Side-chain replacements in a minibinder against a Mytilus fucolectin-domain protein

An arginine in a surface loop, flanked by leucine and valine, is the most distinctive residue of this site on the fucolectin tachylectin-4 pentraxin-1 domain-containing protein from Mytilus. The site is mostly loops, and the binder is a helical protein of 68 residues. All structures and binding effects described here are computed, and none has been tested experimentally.

Target sequence, possibly a single domain: MLFVLLIHATVLLTITAQKNLTPRGQASQTGTLRVNSNAISAIQPPISNTFQNGDNIYCTHTTGYYVPNPKPAWWMFEFCFESAYITDIQIYYREGQAERMDGFKLYVTNTSTIPPDGYLCYEDGPGLPSITQTIPCNQLGKYVIYYDDKGSFHVNRDIGPIVELCYVAINGPLWASECSFVLSK

Starting binder sequence: MSLAEWKKGLEAFAEEIDGPITDEDEEQLVKEFRQGFKEAEPGASSEEAKEIDEFFKKMIQKVRERFQ

The predicted pose of the binder on its target:
Amino acid sequence: MLFVLLIHATVLLTITAQKNLTPRGQASQTGTLRVNSNAISAIQPPISNTFQNGDNIYCTHTTGYYVPNPKPAWWMFEFCFESAYITDIQIYYREGQAERMDGFKLYVTNTSTIPPDGYLCYEDGPGLPSITQTIPCNQLGKYVIYYDDKGSFHVNRDIGPIVELCYVAINGPLWASECSFVLSK
Amino acid sequence: MSLAEWKKGLEAFAEEIDGPITDEDEEQLVKEFRQGFKEAEPGASSEEAKEIDEFFKKMIQKVRERFQ
């Protein structure tokens, strides 16, 4: 009985300490189709699967180069500090575009290398993926990379991979480490 | 790949754009395309690079007219 109570208390403490860590870094991506669909859109409110409402764009949109330029599409988050322990990653993809998620891979890495070189948290299997997912990934790292080199062929085979993330949460324990103020340039 | 294949791909790209393109957007896209073409076709002549660049801008203009 005492042993079981200690296990339950440890689990409860771990759960209550976890937070979304995306305020502690910055994002980049393969390219940007429209300026307001840049990489930072995935780490800003609202939390939704809605791409656009009027003049407001809420999701990332990579350029979507076609077959003649078959570069993979990716979105990357970098912590402002050396590394963080991650427990899970939540993904909100653009509604109506789930076929564009086909074959995506999610990595936690220590380098910004593309293709990613690090821990593979998740690889999309066959079938139409869910546009909202919570992916367990207990891993220490500096980067989180959403990577897709497959693309969608349902409409036009000349269109390369596209990434359209509306929100990404990167959950883990919040340590005392804070972002240093750094004048980059 | 041939310039004809590139042009076909650029037509498909332009048709998939679902919103207006601003001057700032076009400037960024032209820069990214030039670099992407250079990396994908390092053996292309300067004449081929100019031709495909002009075609890319033409496709962007077509999109801008569609969303006026």

The starting binder meets that arginine, target R34, with P20, I21 and D25, while its F13, I17 and L29 surround target L33. Binder L10, F13 and F33 lie against target Y66, and binder E16, D18 and E39 pair with target R100, R94 and K71, respectively. Each trial is compared with the working design, the best binder up to that point.

Trial 1 replaces W with V at position 6 and L with W at position 10, which is predicted to render the binder less potent than the starting design. Beforehand, these helix 1 residues rest on one target loop, W6 against P68 and N69 and L10 against Y66. The variant has no reliable pose, but shifting the large ring along the helix plausibly spoils that fit.

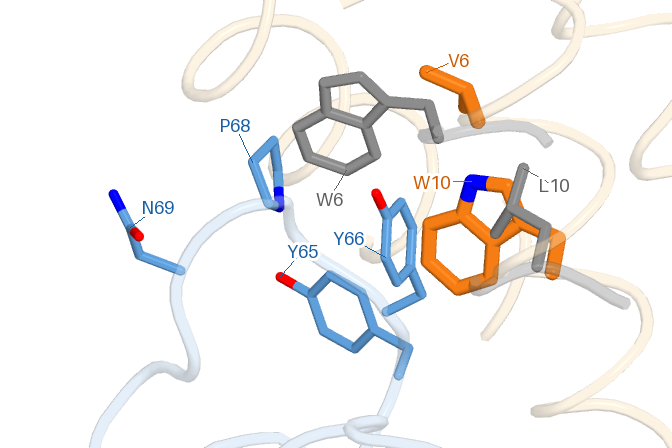
W to V at position 6 and L to W at position 10 near target Y66, P68 and N69, with old side chains gray, new ones orange and target residues blue. Here and below, any dashes link polar atoms that lie close in one sampled model; some don't hold up in repeat predictions, and the text doesn't count them.

In trial 2, P to D at position 20 appears detrimental to predicted binding. The backbone of this loop proline hydrogen-bonds to target R34. The variant cannot be placed with confidence; proline's rigidity may hold the loop in a shape that aspartate does not maintain.

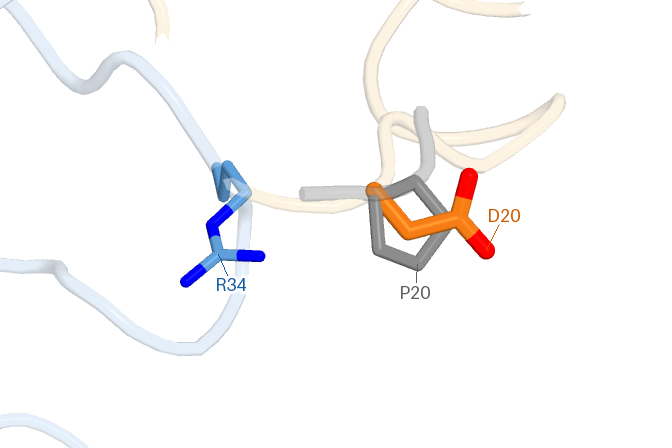
P to D at position 20 beside target R34.

Trial 3 combines I to L at position 21 with E to Q at position 32, and predicted affinity improves over the working design. The loop leucine lies against target R34, as isoleucine does. In helix 2, glutamine keeps the hydrogen bond to target T63 and adds one to the backbone of target T32. An amide can donate a hydrogen bond where a carboxylate cannot, which may help, although neither replacement is tested alone. Both are carried forward.

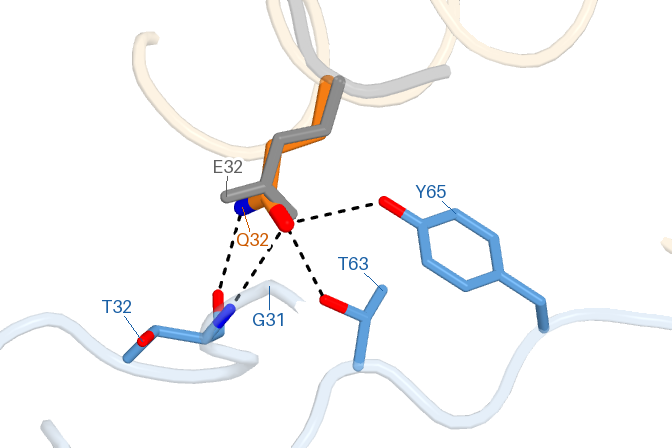
E to Q at position 32 near target T32 and T63.

Under trial 4, with E to S at position 5, L to F at position 10 and Q to M at position 32, modeled binding is much worse. Binder E5 has no stable target contact and L10 only grazes target Y66, whereas Q32 hydrogen-bonds to target T32 and T63. Methionine lacks the amide for those bonds, but without a dependable pose the decline cannot be assigned to any one replacement.

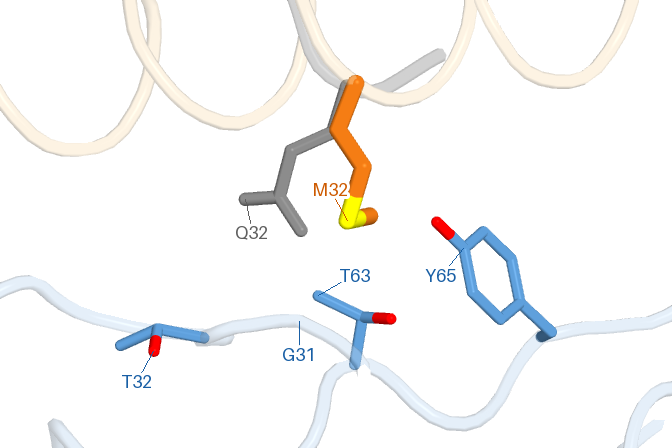
Q to M at position 32 near target T32 and T63.

For L to R at position 10, in trial 5, the model expects binding to fall sharply. Leucine's faint contact with target Y66 does not explain so large an effect, and the variant's placement is uncertain. A long, charged side chain may disturb the packing of helix 1 within the binder.

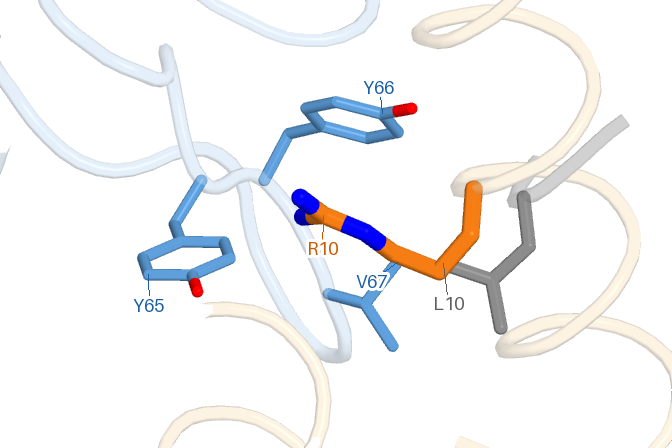
L to R at position 10 near target Y65, Y66 and V67.

Trial 6 introduces M to Q at position 1, Q to M at position 28 and G to D at position 36, which together may render the binder more potent, according to the model. Position 1 stays against target P68. In helix 2, M28 gives up a hydrogen bond to the target T32 backbone but spreads across T32, R34 and V35, as suits a flexible nonpolar chain. Where glycine makes no lasting contact, D36 meets target Y65 and forms a salt bridge with target K71. Either gain could contribute, and all three replacements enter the working design.

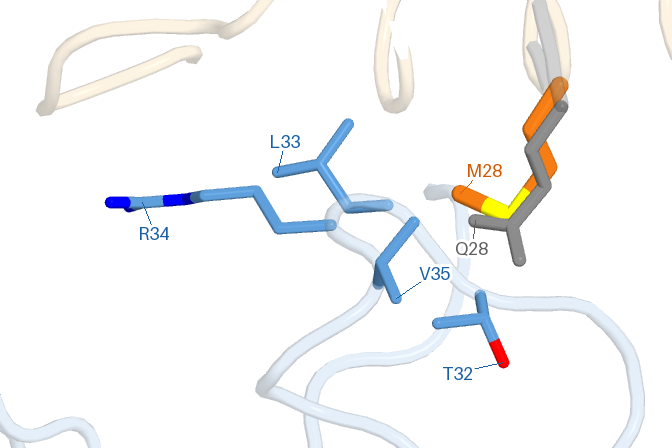
Q to M at position 28 beside target T32, R34 and V35.

In trial 7, E to D at position 24 appears largely inconsequential for predicted binding. Either acid only brushes target V35 from helix 2, suggesting that length matters little here. Binder L21 loses contact with target R34 at no evident cost. The working design keeps E24.

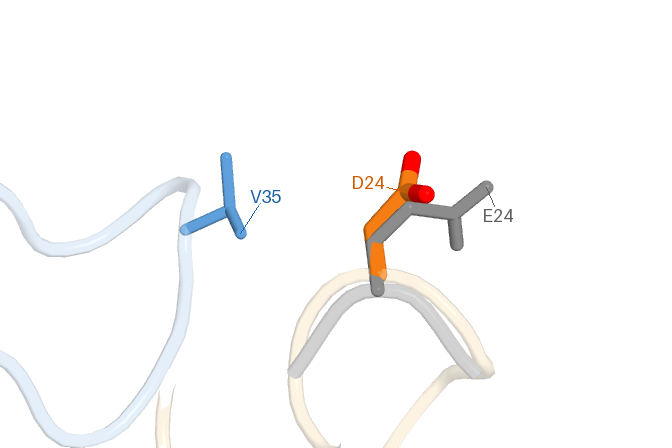
E to D at position 24 beside target V35.

With E to A at position 15, trial 8 gives an improvement in predicted affinity. Neither residue steadily touches the target, but new contacts arise elsewhere: binder W6 with target V67, binder F33 with target Y65, and a salt bridge from binder K8 to target D158. Alanine favors helices and removes a negative charge, so it may help helix 1 settle against the site. A15 is retained.

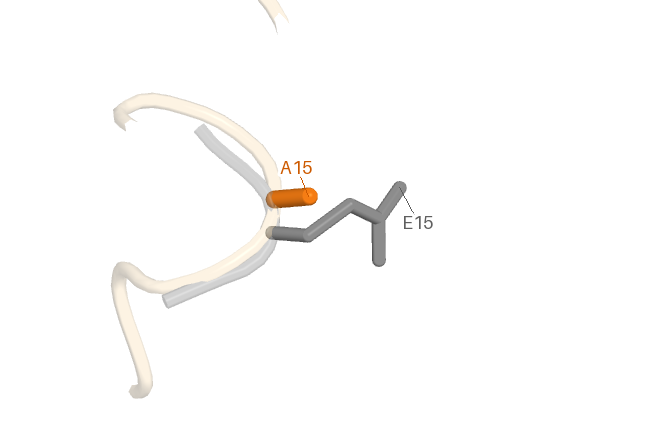
E to A at position 15, with no target residue close enough to be drawn.

Under trial 9, with Q to Y at position 1, K to E at position 8 and D to E at position 36, computed binding is worse. Tyrosine still touches target P68, but E8 loses the salt bridge to target D158 and may repel that acid. The longer E36 lies against target Y65 and Y66 without aspartate's hydrogen bond to Y65 or salt bridge to K71. Binder F33 and F56 also leave Y65. Any of these losses could contribute.

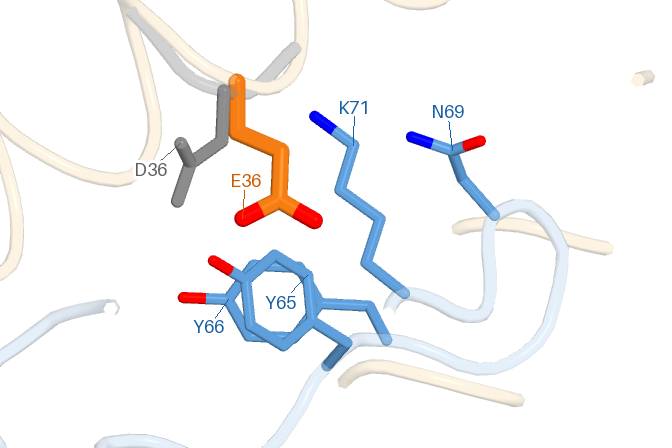
D to E at position 36 near target Y65, Y66 and K71.

For E to A at position 16, in trial 10, binding is expected to fall steeply. Alanine preserves the contact from helix 1 to target I159 but cannot form the salt bridge with target R100. Binder L10, F13 and F33 gain contact with target Y66, while the K8 bridge to target D158 disappears. The pairing with R100 probably helps position the whole helix.

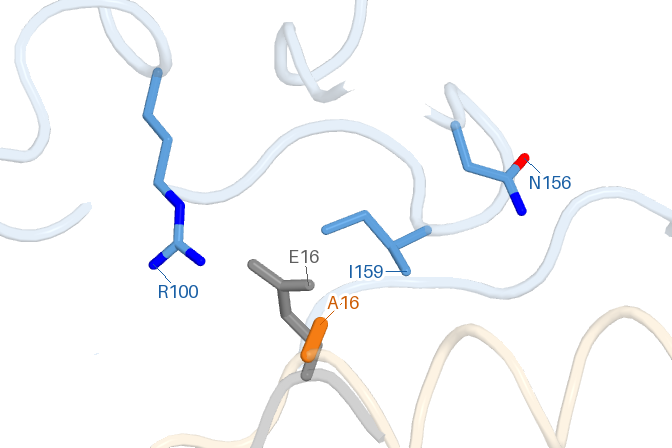
E to A at position 16 near target R100, N156 and I159.

Trial 11 pairs L to F at position 29 with Q to H at position 32 and is predicted to leave the binder far less potent. In the working design, L29 rests on target L33 and Q32 bonds to the target T32 backbone. No trustworthy pose emerges, but either ring could crowd the close approach of helix 2 to this loop.

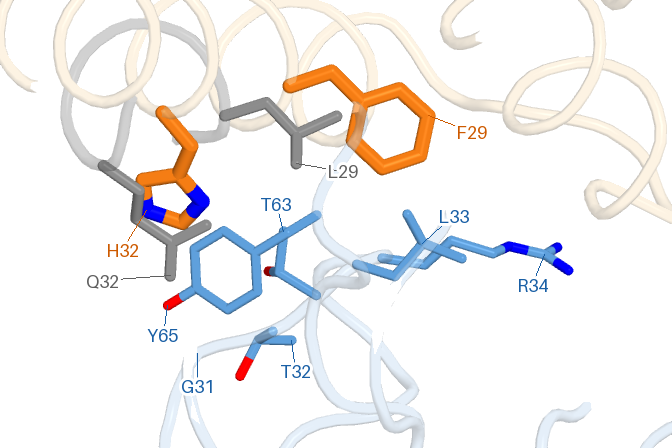
L to F at position 29 and Q to H at position 32 near target T32, L33 and T63.

In trial 12, M to F at position 28 appears strongly detrimental to modeled binding. Methionine can bend along target T32, R34 and V35, a contour that a rigid ring may be unable to follow. Although the new contacts are uncertain, hydrophobicity alone seems insufficient here.

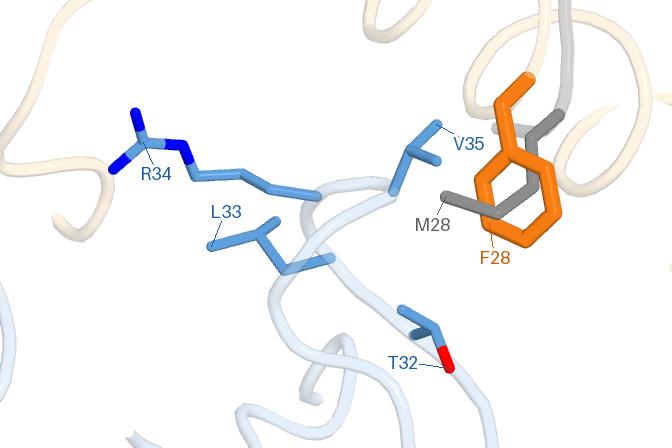
M to F at position 28 beside target T32, R34 and V35.

With D to W at position 36, trial 13 shows a large decline in predicted affinity. Tryptophan touches target Y65, N69 and K71 but forfeits the hydrogen bond to Y65 and the salt bridge to K71. Binder W6, K8 and F56 also lose contacts. Bulk is apparently a poor substitute for a small, well-placed charge.

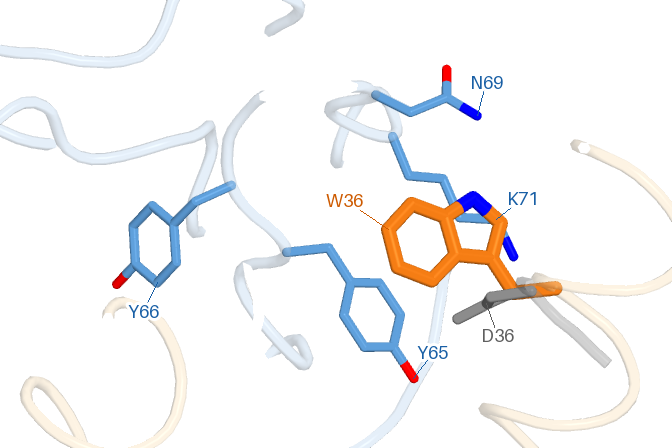
D to W at position 36 near target Y65, N69 and K71.

Under trial 14, with K to I at position 8, D to S at position 36 and F to K at position 56, predicted binding is far worse. Isoleucine cannot pair with target D158, and serine touches target Y65 without aspartate's hydrogen bond or its bridge to target K71. In helix 3, lysine loses phenylalanine's contact with Y65. Charge pairing and aromatic packing are removed together, so their shares are unresolved.

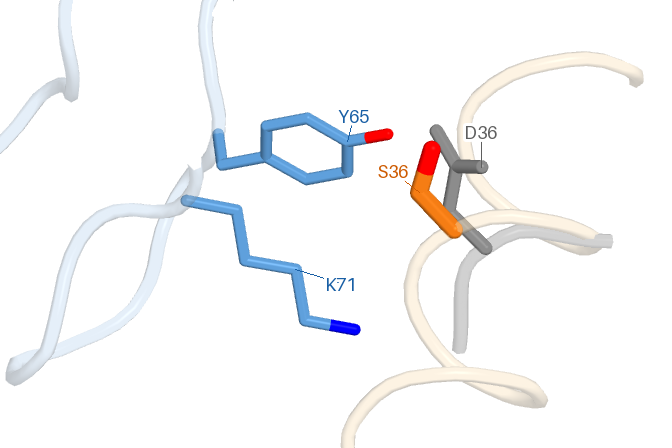
D to S at position 36 near target Y65 and K71.

For Q to S at position 32, in trial 15, the model expects a large fall in binding. Serine is polar but makes no steady contact, probably because it is too short to reach the target T32 backbone. Helix 1 contacts also rearrange, with binder K8 leaving target D158 and binder F13 leaving target Y65.

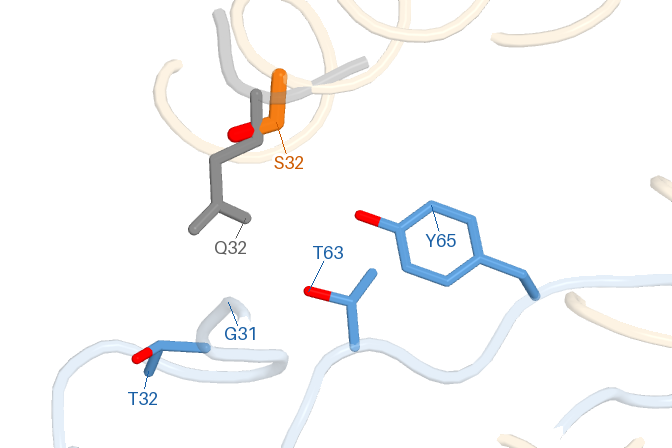
Q to S at position 32 near target G31, T32 and T63.

In trial 16, F to I at position 13 is predicted to make the binder less potent. From helix 1, phenylalanine spans target L33, T63 and Y65, whereas isoleucine meets target G64 and Y66. Binder E16 trades target I159 for L33 and H61, and binder D36 loses its hydrogen bond to Y65. The broad ring seems better suited to bridging the two target loops.

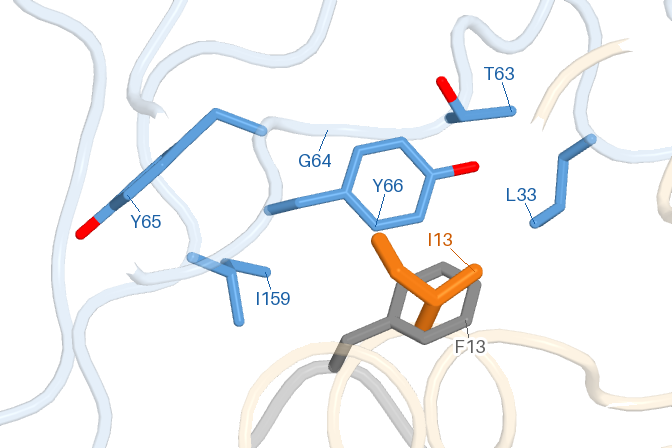
F to I at position 13 among target L33, T63, G64, Y65 and Y66.

In trial 17, the combination of F to D at position 13, F to Y at position 33 and A to L at position 40 appears detrimental to computed binding. Aspartate still touches target L33 and T63 but not Y65. In helix 2, Y33 also loses target Y65, and L40 lacks alanine's slight contact with target V67 and N69. Binder Q1 and W6 leave target P68. Poorer packing along this loop may explain the result, though no replacement is isolated.

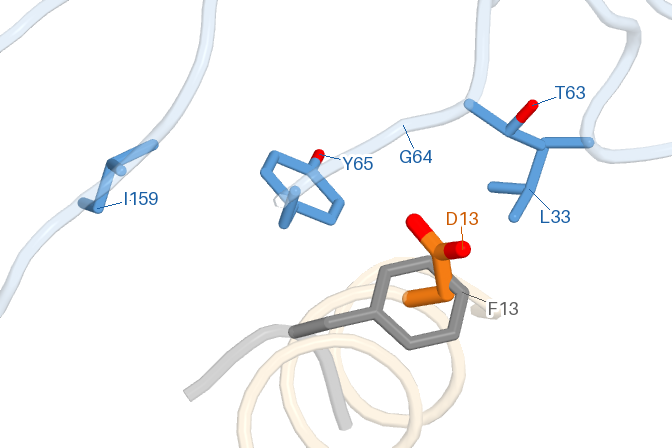
F to D at position 13 near target L33, T63 and Y65.

The best design overall is the working design from trial 8, which is predicted to bind far better than the start and has a confidently modeled interface. It carries the new residues Q1, A15, L21, M28, Q32 and D36.

Final binder sequence: QSLAEWKKGLEAFAAEIDGPLTDEDEEMLVKQFRQDFKEAEPGASSEEAKEIDEFFKKMIQKVRERFQ

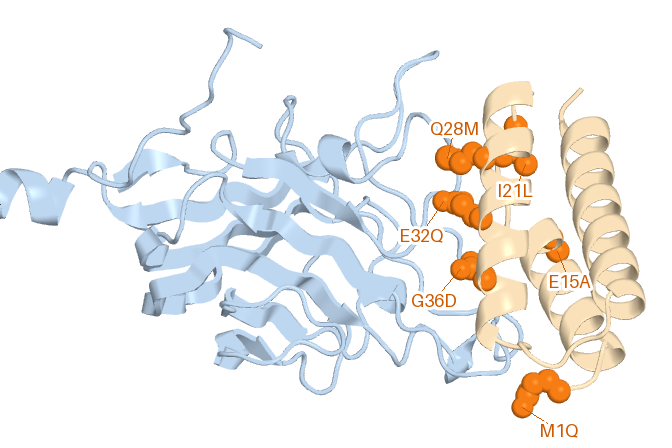
The final complex, with the target pale blue, the binder pale orange and the side chains that differ from the start as orange spheres.

The predictions favor a binder that fits closely against two target loops. Along target T32 to V35, they favor a flexible nonpolar M28, aliphatic residues at binder positions 17, 21 and 29, and a glutamine at position 32 that reaches the target backbone, with binder P20 and D25 supplying further hydrogen bonds. Along target T63 to P68, they favor aromatic side chains: F13, F33 and F56 around target Y65, and W6 against target V67 and P68.

Around this packing, the predictions favor matched charges, especially binder E16 with target R100 and a short acid at position 36 with target K71. Binder K8 with target D158 and binder D18 with target R34 and R94 complete the pattern, though neither is tested alone. Just outside the interface, alanine is preferred to glutamate at position 15. The changes to avoid are removing the acids at 16 or 36, shortening Q32, placing a rigid ring at 28 or 36, and giving up L10, F13 or P20 for the alternatives tried.